Q: The target is a glutaredoxin domain-containing protein from Aquificaceae, and the binder is a 66-residue minibinder. How does the starting design sit?

Target: MKFLLVTQEVCPRCDRAKKLLREVQREVPFEWEEVDMYEMLDTFTYLGIATTPVLLLEDEDEDYTEEHILFMGELPRKWRLKEIIESYIEKYAEPEREAV

Starting binder: SEERREEIMRAVLRRLLELAHENKVPLNVGKLYWTPEDRLSVREEDASEEAKRLFREAVEAFEAQQ

Here is the predicted structure of the unmutated complex.
């Protein structure tokens, strides 16, 4: 499962978010990629997002909805961020056929 | 129309980016939405007074061009 962190060049909140995601990634199995906000401008326009950073669930078809937004702005403390990511993994991971 | 809404949102977002750049701050206004009256608005929870001023300025600039 992969997330996108949408950032700007001069953005202390973005720098803190990258550090925090690297810390959580040690405890939770997920991938993430940093994307410059200007590459996501159409998505920001469509969703009405006027802040950075933004943590999104990656969509392979680039059909982003509000449900893809994990968090906007300053990311929460590590404990809370971990809970949010884990809940998205549980909710949106491809369901396996029951292996019972 | 949705095309008109997208044009307006893009114009406002572009102006917000210009204002943020001029003030040497990152984009930090929040989430924008359309009211039932078809006006662009900002969610005011947690929006700073500076963010609200920048949003009003961007909307006013757009309206002046109409």
């Amino acid at each position: 499962m992969k997330f996108l962190l949408v950032t700007q060049e001069v953005c202390p909140r973005c720098d803190r978010a990258k550090k925090l995601l690297r810390e959580v990634q040690r405890e939770v199995p997920f991938e993430w990629e940093e994307v410059d906000m200007y590459e996501m401008l159409d998505t920001f326009t469509y969703l009405g997002i006027a802040t950075t950073p933004v943590l999104l669930l990656e969509d392979e078809d680039e059909d982003y909805t509000e449900e893809h937004i994990l968090f906007m702005g300053e990311l929460p403390r590590k404990w809370r961020l971990k809970e949010i990511i884990e809940s998205y993994i549980e909710k949106y991971a491809e369901p396996e056929r029951e292996a019972v | 129309s949705e095309e008109r809404r997208e044009e307006i949102m893009r114009a406002v977002l572009r102006r917000l980016l210009e204002l943020a750049h001029e003030n040497k701050v990152p984009l930090n206004v929040g989430k924008l939405y359309w009211t039932p009256e078809d006006r662009l608005s900002v969610r005011e929870e947690d929006a700073s007074e500076e963010a609200k001023r920048l949003f009003r300025e961007a909307v006013e600039a757009f309206e002046a061009q109409q």

A: All structures and outcomes here come from computation, not experiment. The binder's first helix rests M9, L13 and L17 against the target's surface from M37 to A50, while its R10 forms a salt bridge with target D42. The following loop makes backbone hydrogen bonds with target G48, A50 and T52, and its K31 pairs with target E66.

Q: What happens with P to Y at binder position 26 and L to R at 27?

A: Predicted binding is reduced. These loop residues originally touch the target's C11, A50 and T51, but the variant cannot be placed reliably, so its contacts are unknown. Losing proline's rigidity or bringing a positive charge near target R13 could be responsible.

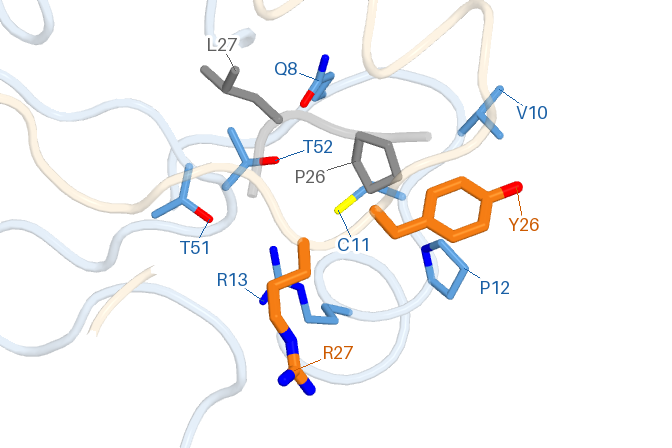
P to Y at 26 and L to R at 27 near target C11, R13 and T51, with old side chains gray, new ones orange and target residues blue. These views use one predicted model apiece and draw its polar contacts as dashes; the discussion ignores those that don't recur across predictions.

Q: And M to R at position 9, in the first helix?

A: Predicted affinity increases greatly, making this the current lead. Methionine lies against target T45 and G48, whereas arginine finds no lasting partner here. Binder R10 gains a hydrogen bond to the target's Y46 backbone, and binder L13 reaches G48. The helix may settle differently, though other contacts vanish and the gain is not fully explained.

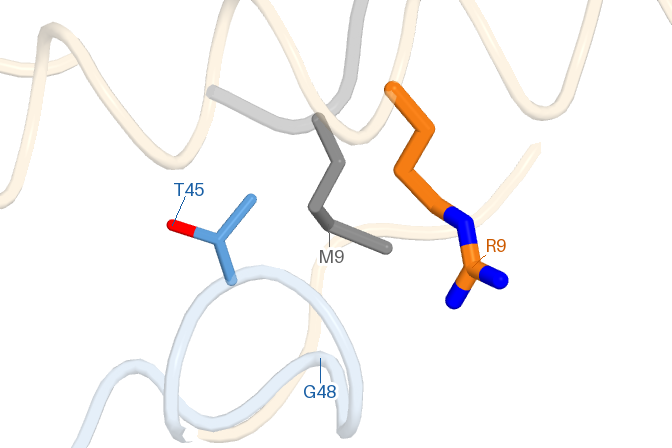
M to R at 9, with target T45 and G48.

Q: What about E to Y at position 18 with A to L at 20?

A: Computed binding goes down sharply. The tyrosine meets target Y38, while the leucine, like alanine, only grazes target Q8. Binder L13 loses target I49 and A50, suggesting that added bulk displaces the helix.

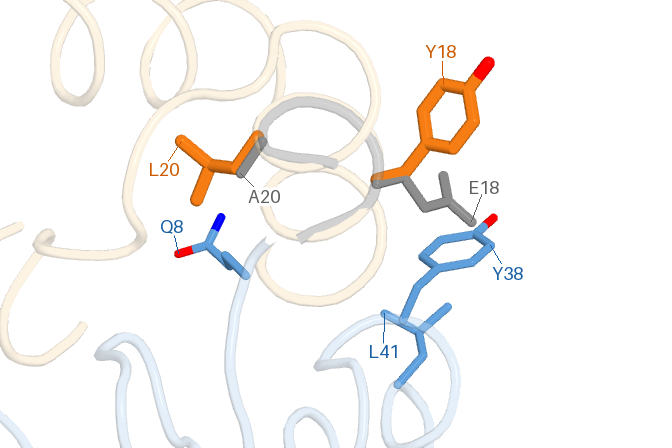
E to Y at 18 and A to L at 20, with target Q8, Y38 and L41.

Q: How do R to Y at position 14 and L to F at 17 fare?

A: They are expected to hurt considerably. Tyrosine replaces a salt bridge to target D42 with a neutral hydrogen bond. Phenylalanine keeps leucine's contacts with target L41 and F44 but loses M37. Either lost charge pairing or poorer fit could matter.

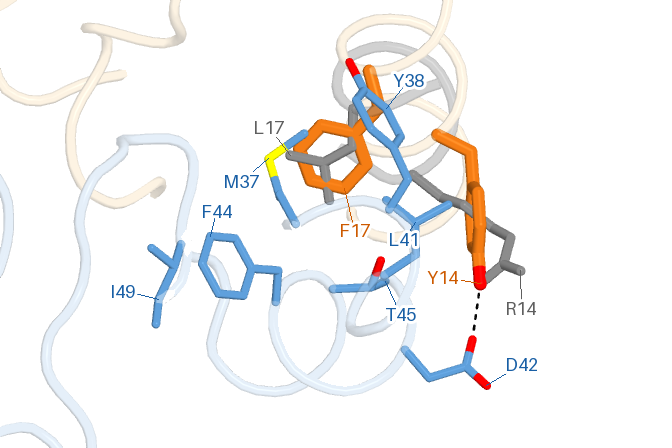
R to Y at 14 and L to F at 17, with target M37, L41, D42 and F44.

Q: What does E to Q at position 57 do?

A: Predicted binding is essentially unchanged, and the edit is not kept. Neither side chain at this second-helix position engages the target consistently.

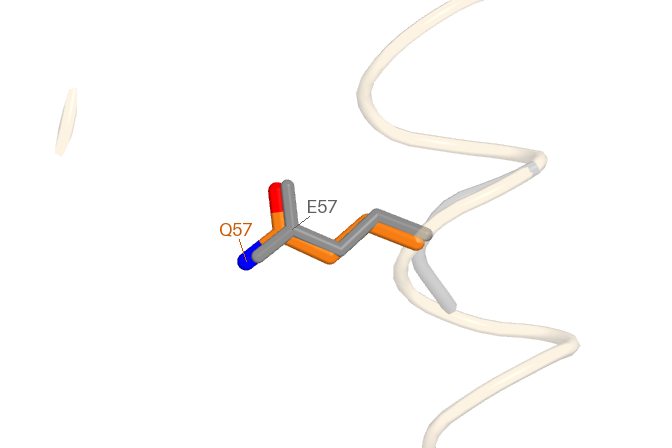
E to Q at 57, with no target residue near enough to show.

Q: And V to L at position 29, in the loop?

A: It is predicted to boost binding and joins the current lead. Both residues touch target A50 and bond to its backbone. With leucine, binder K31 gains packing against target G48, I49 and M72, so the longer side chain may seat the loop better.

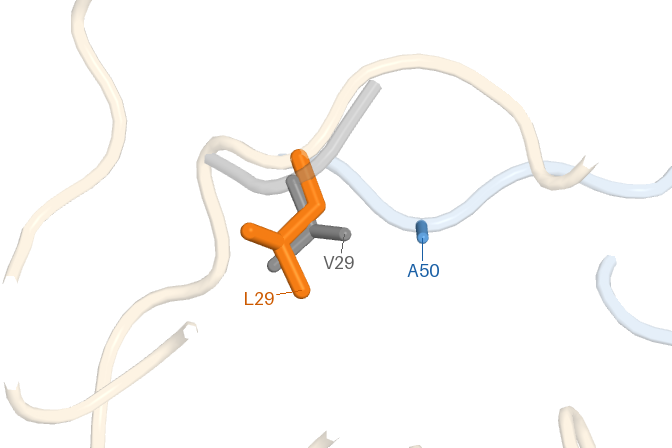
V to L at 29, with target A50.

Q: What follows from L to H at position 16?

A: Predicted affinity decreases steeply. Leucine only brushes target A50, and histidine has no persistent contact. Yet binder G30 loses its backbone bond to A50, and binder P26 leaves target C11. The hydrophobic leucine may support the loop from within the binder.

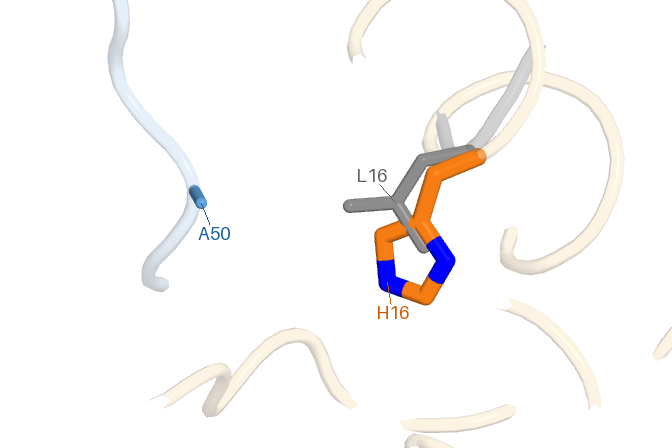
L to H at 16, with target A50.

Q: What about R to K at position 5 with K to R at 31?

A: Predicted binding is improved, and both edits enter the current lead. Position 5 stays clear of the target. Arginine at 31 retains the salt bridge to target E66 and, though leaving I49, adds a hydrogen bond to the L47 backbone. Its branched tip suits that double role, but neither edit is tested alone.

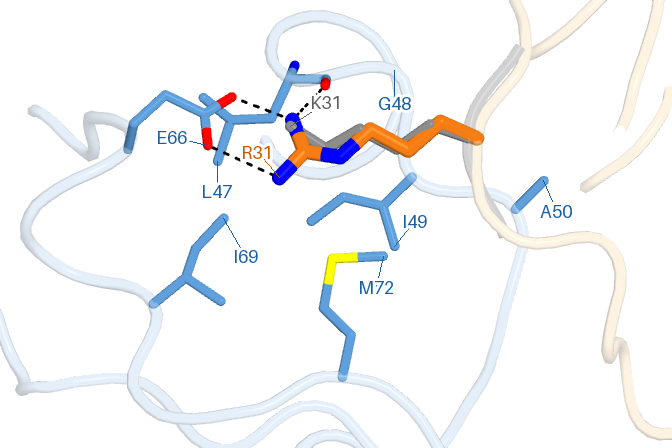
K to R at 31, with target L47, G48, E66 and M72.

Q: How about R to Y at position 9 with L to A at 29?

A: The pair is predicted to diminish binding. In the current lead, binder R9 bonds to the target's Y46 backbone; tyrosine bonds to G48 instead. Alanine still touches target A50, but binder R31 and L32 lose their bonds to the target's backbone. Either edit might loosen the loop.

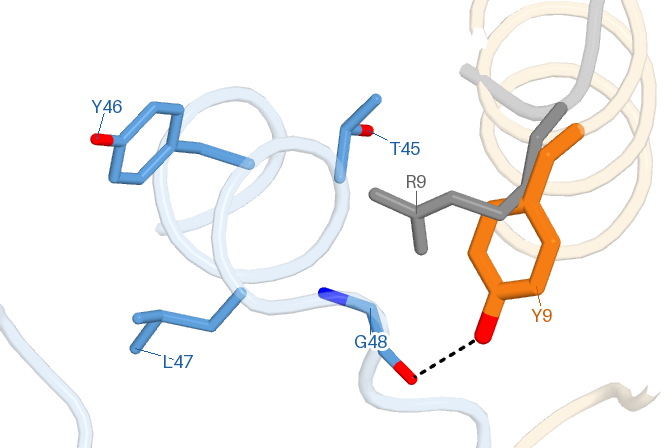
R to Y at 9, with target Y46 and G48.

Q: And G to F at position 30 with R to Y at 31?

A: Computed binding goes down. Phenylalanine keeps glycine's backbone bond to target A50 and reaches M72. Tyrosine rests on target I49 and M72 but gives up the E66 salt bridge and L47 hydrogen bond, which the new packing apparently cannot replace.

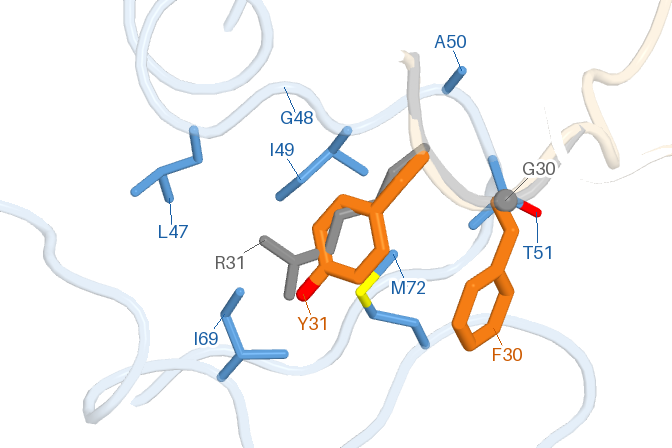
G to F at 30 and R to Y at 31, with target L47, I49, A50 and M72.

Q: What does K to R at position 24 do?

A: Predicted affinity stays about level, so lysine remains. Both side chains pair with target E9 and touch target V10, suggesting that either positive residue serves in this loop position.

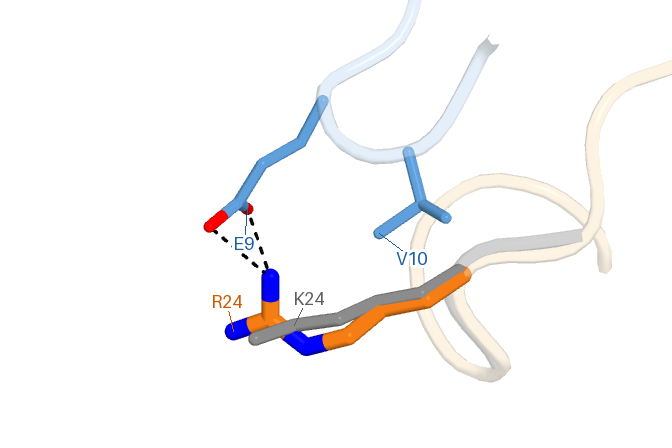
K to R at 24, with target E9 and V10.

Q: And R to H at position 10?

A: Computed binding hardly moves, and arginine stays. Histidine keeps the contact with target T45 and drops Y46, so that packing seems dispensable.

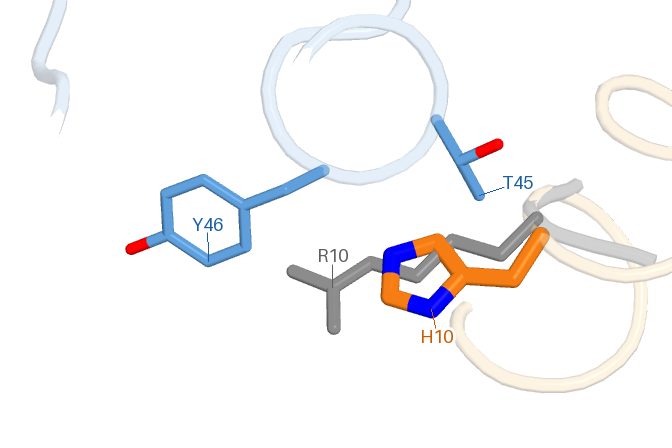
R to H at 10, with target T45 and Y46.

Q: What comes of R to W at position 9 with H to M at 21?

A: A large reduction in binding is predicted. Tryptophan trades the bond to the target's Y46 backbone for one to T45 and lies against G48, which binder R31 no longer touches. Methionine meets target Y38 as histidine does. Crowding near G48 is plausible, but the edits cannot be separated.

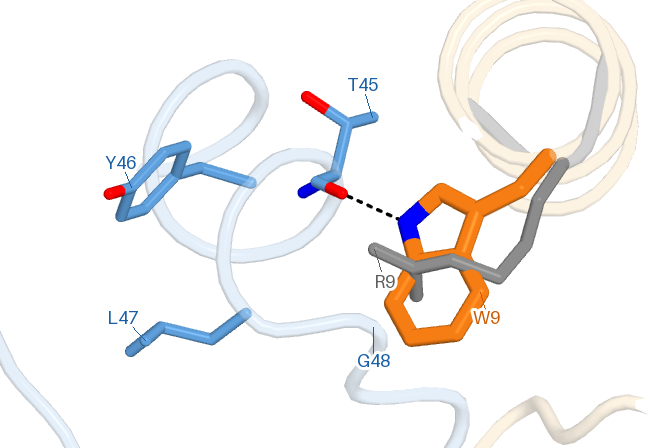
R to W at 9, with target T45, Y46 and G48.

Q: What about R to Y at position 31 alone?

A: It is expected to hurt badly. The ring touches target I49 and M72 but loses G48, the L47 hydrogen bond and the E66 salt bridge. This isolates arginine's value, probably its charge and hydrogen bonding. The milder loss alongside F30 hints that phenylalanine partly compensates.

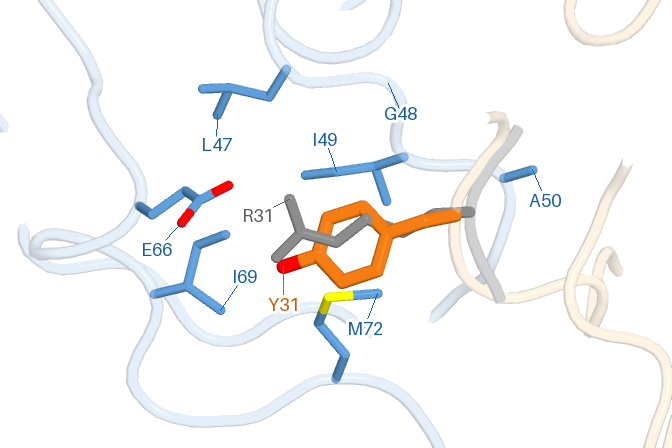
R to Y at 31, with target L47, I49, E66 and M72.

Q: And R to F at position 10 with R to W at 31?

A: Predicted binding is greatly reduced. Phenylalanine preserves the contacts with target T45 and Y46, although binder R9 loses its hydrogen bond. Tryptophan covers target L47, I49 and M72 without arginine's polar bonds, echoing tyrosine, though position 10 may contribute too.

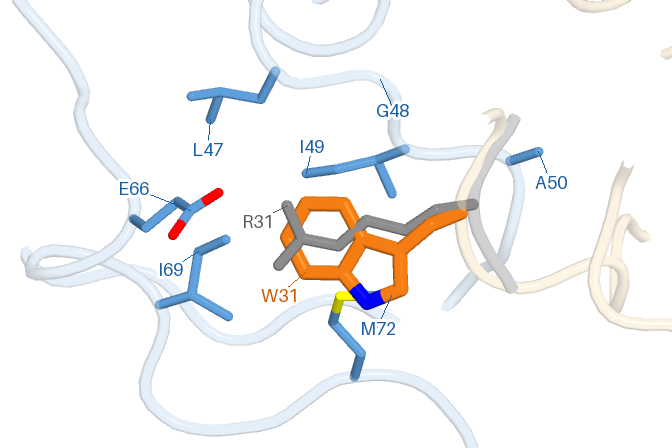
R to W at 31, with target L47, I49, E66 and M72.

Q: How do R to K at position 14 and N to K at 28 fare?

A: Predicted affinity decreases markedly. Lysine at 14 keeps the charge but loses the target's D42 and L41. At 28, a lightly touching asparagine gives way to a positive charge beside target R13. Both the lost salt bridge and repulsion may count.

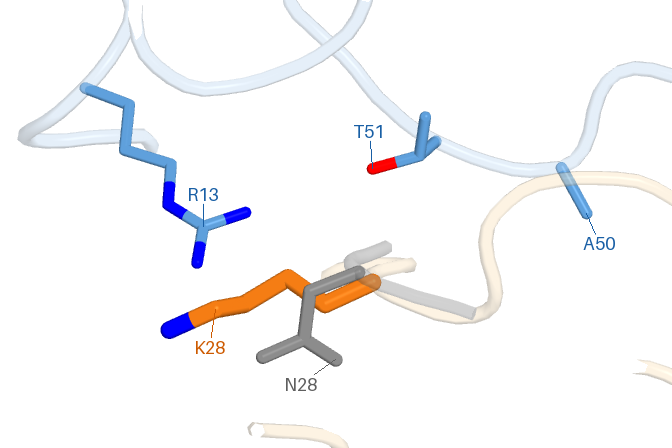
N to K at 28, with target R13, A50 and T51.

Q: What about R to E at position 10 with L to Q at 17?

A: Computed binding goes down substantially. Glutamate keeps target T45 but not Y46, and reverses the charge near acidic D42. Glutamine gains hydrogen bonds to target L41 and T45 while leaving M37 and F44, a hydrophobic patch probably better suited to leucine. Either edit could be at fault.

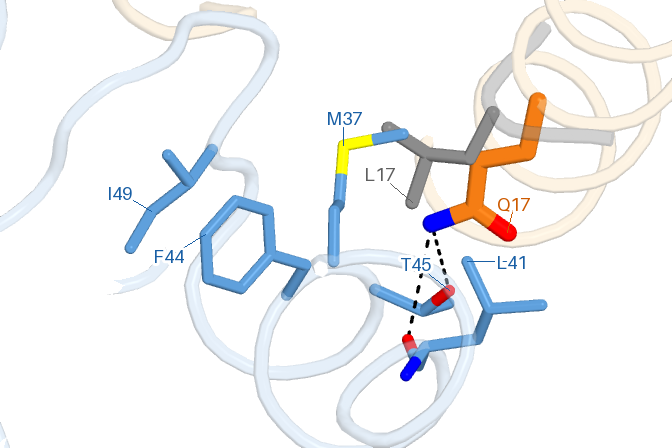
L to Q at 17, with target M37, L41, F44 and T45.

Q: Which design comes out best overall?

A: The current lead, carrying R to K at 5, M to R at 9, V to L at 29 and K to R at 31. Its predicted binding is far stronger than the starting design's, with a confidently modelled interface.

Final binder: SEERKEEIRRAVLRRLLELAHENKVPLNLGRLYWTPEDRLSVREEDASEEAKRLFREAVEAFEAQQ

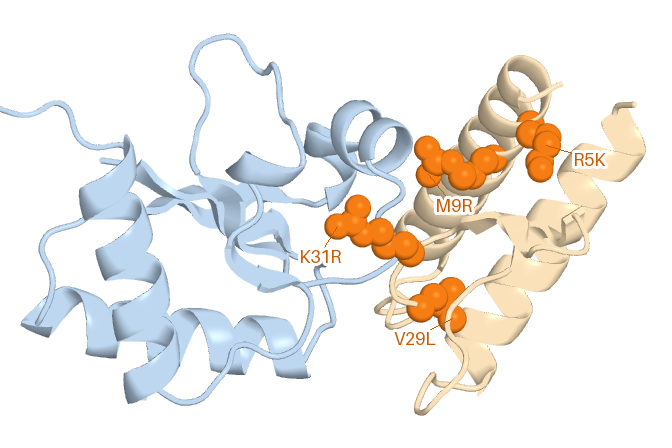
The final complex, with the target pale blue, the binder pale orange and changed side chains as orange spheres.

Q: What does this target want from a binder?

A: The predictions favor a helix with leucines at 13 and 17 against the target's surface from M37 to A50, arginine at 9 near the Y46 backbone, and arginine at 14 paired with D42. Beside it, they favor a loop running from P26 and L27 to L32 that bonds to the target's backbone, with leucine at 29 and probably support from leucine at 16. Arginine at 31 suits target E66 and L47, and either positive residue at 24 suits target E9. Histidine is tolerated at 10, and glutamine at 57.

The clearest things to avoid are tyrosine at 31 and histidine at 16. Paired edits also caution against aromatics at 9, tryptophan at 31, extra bulk at 18 and 20, replacing R14 or L17, and positive charge near target R13.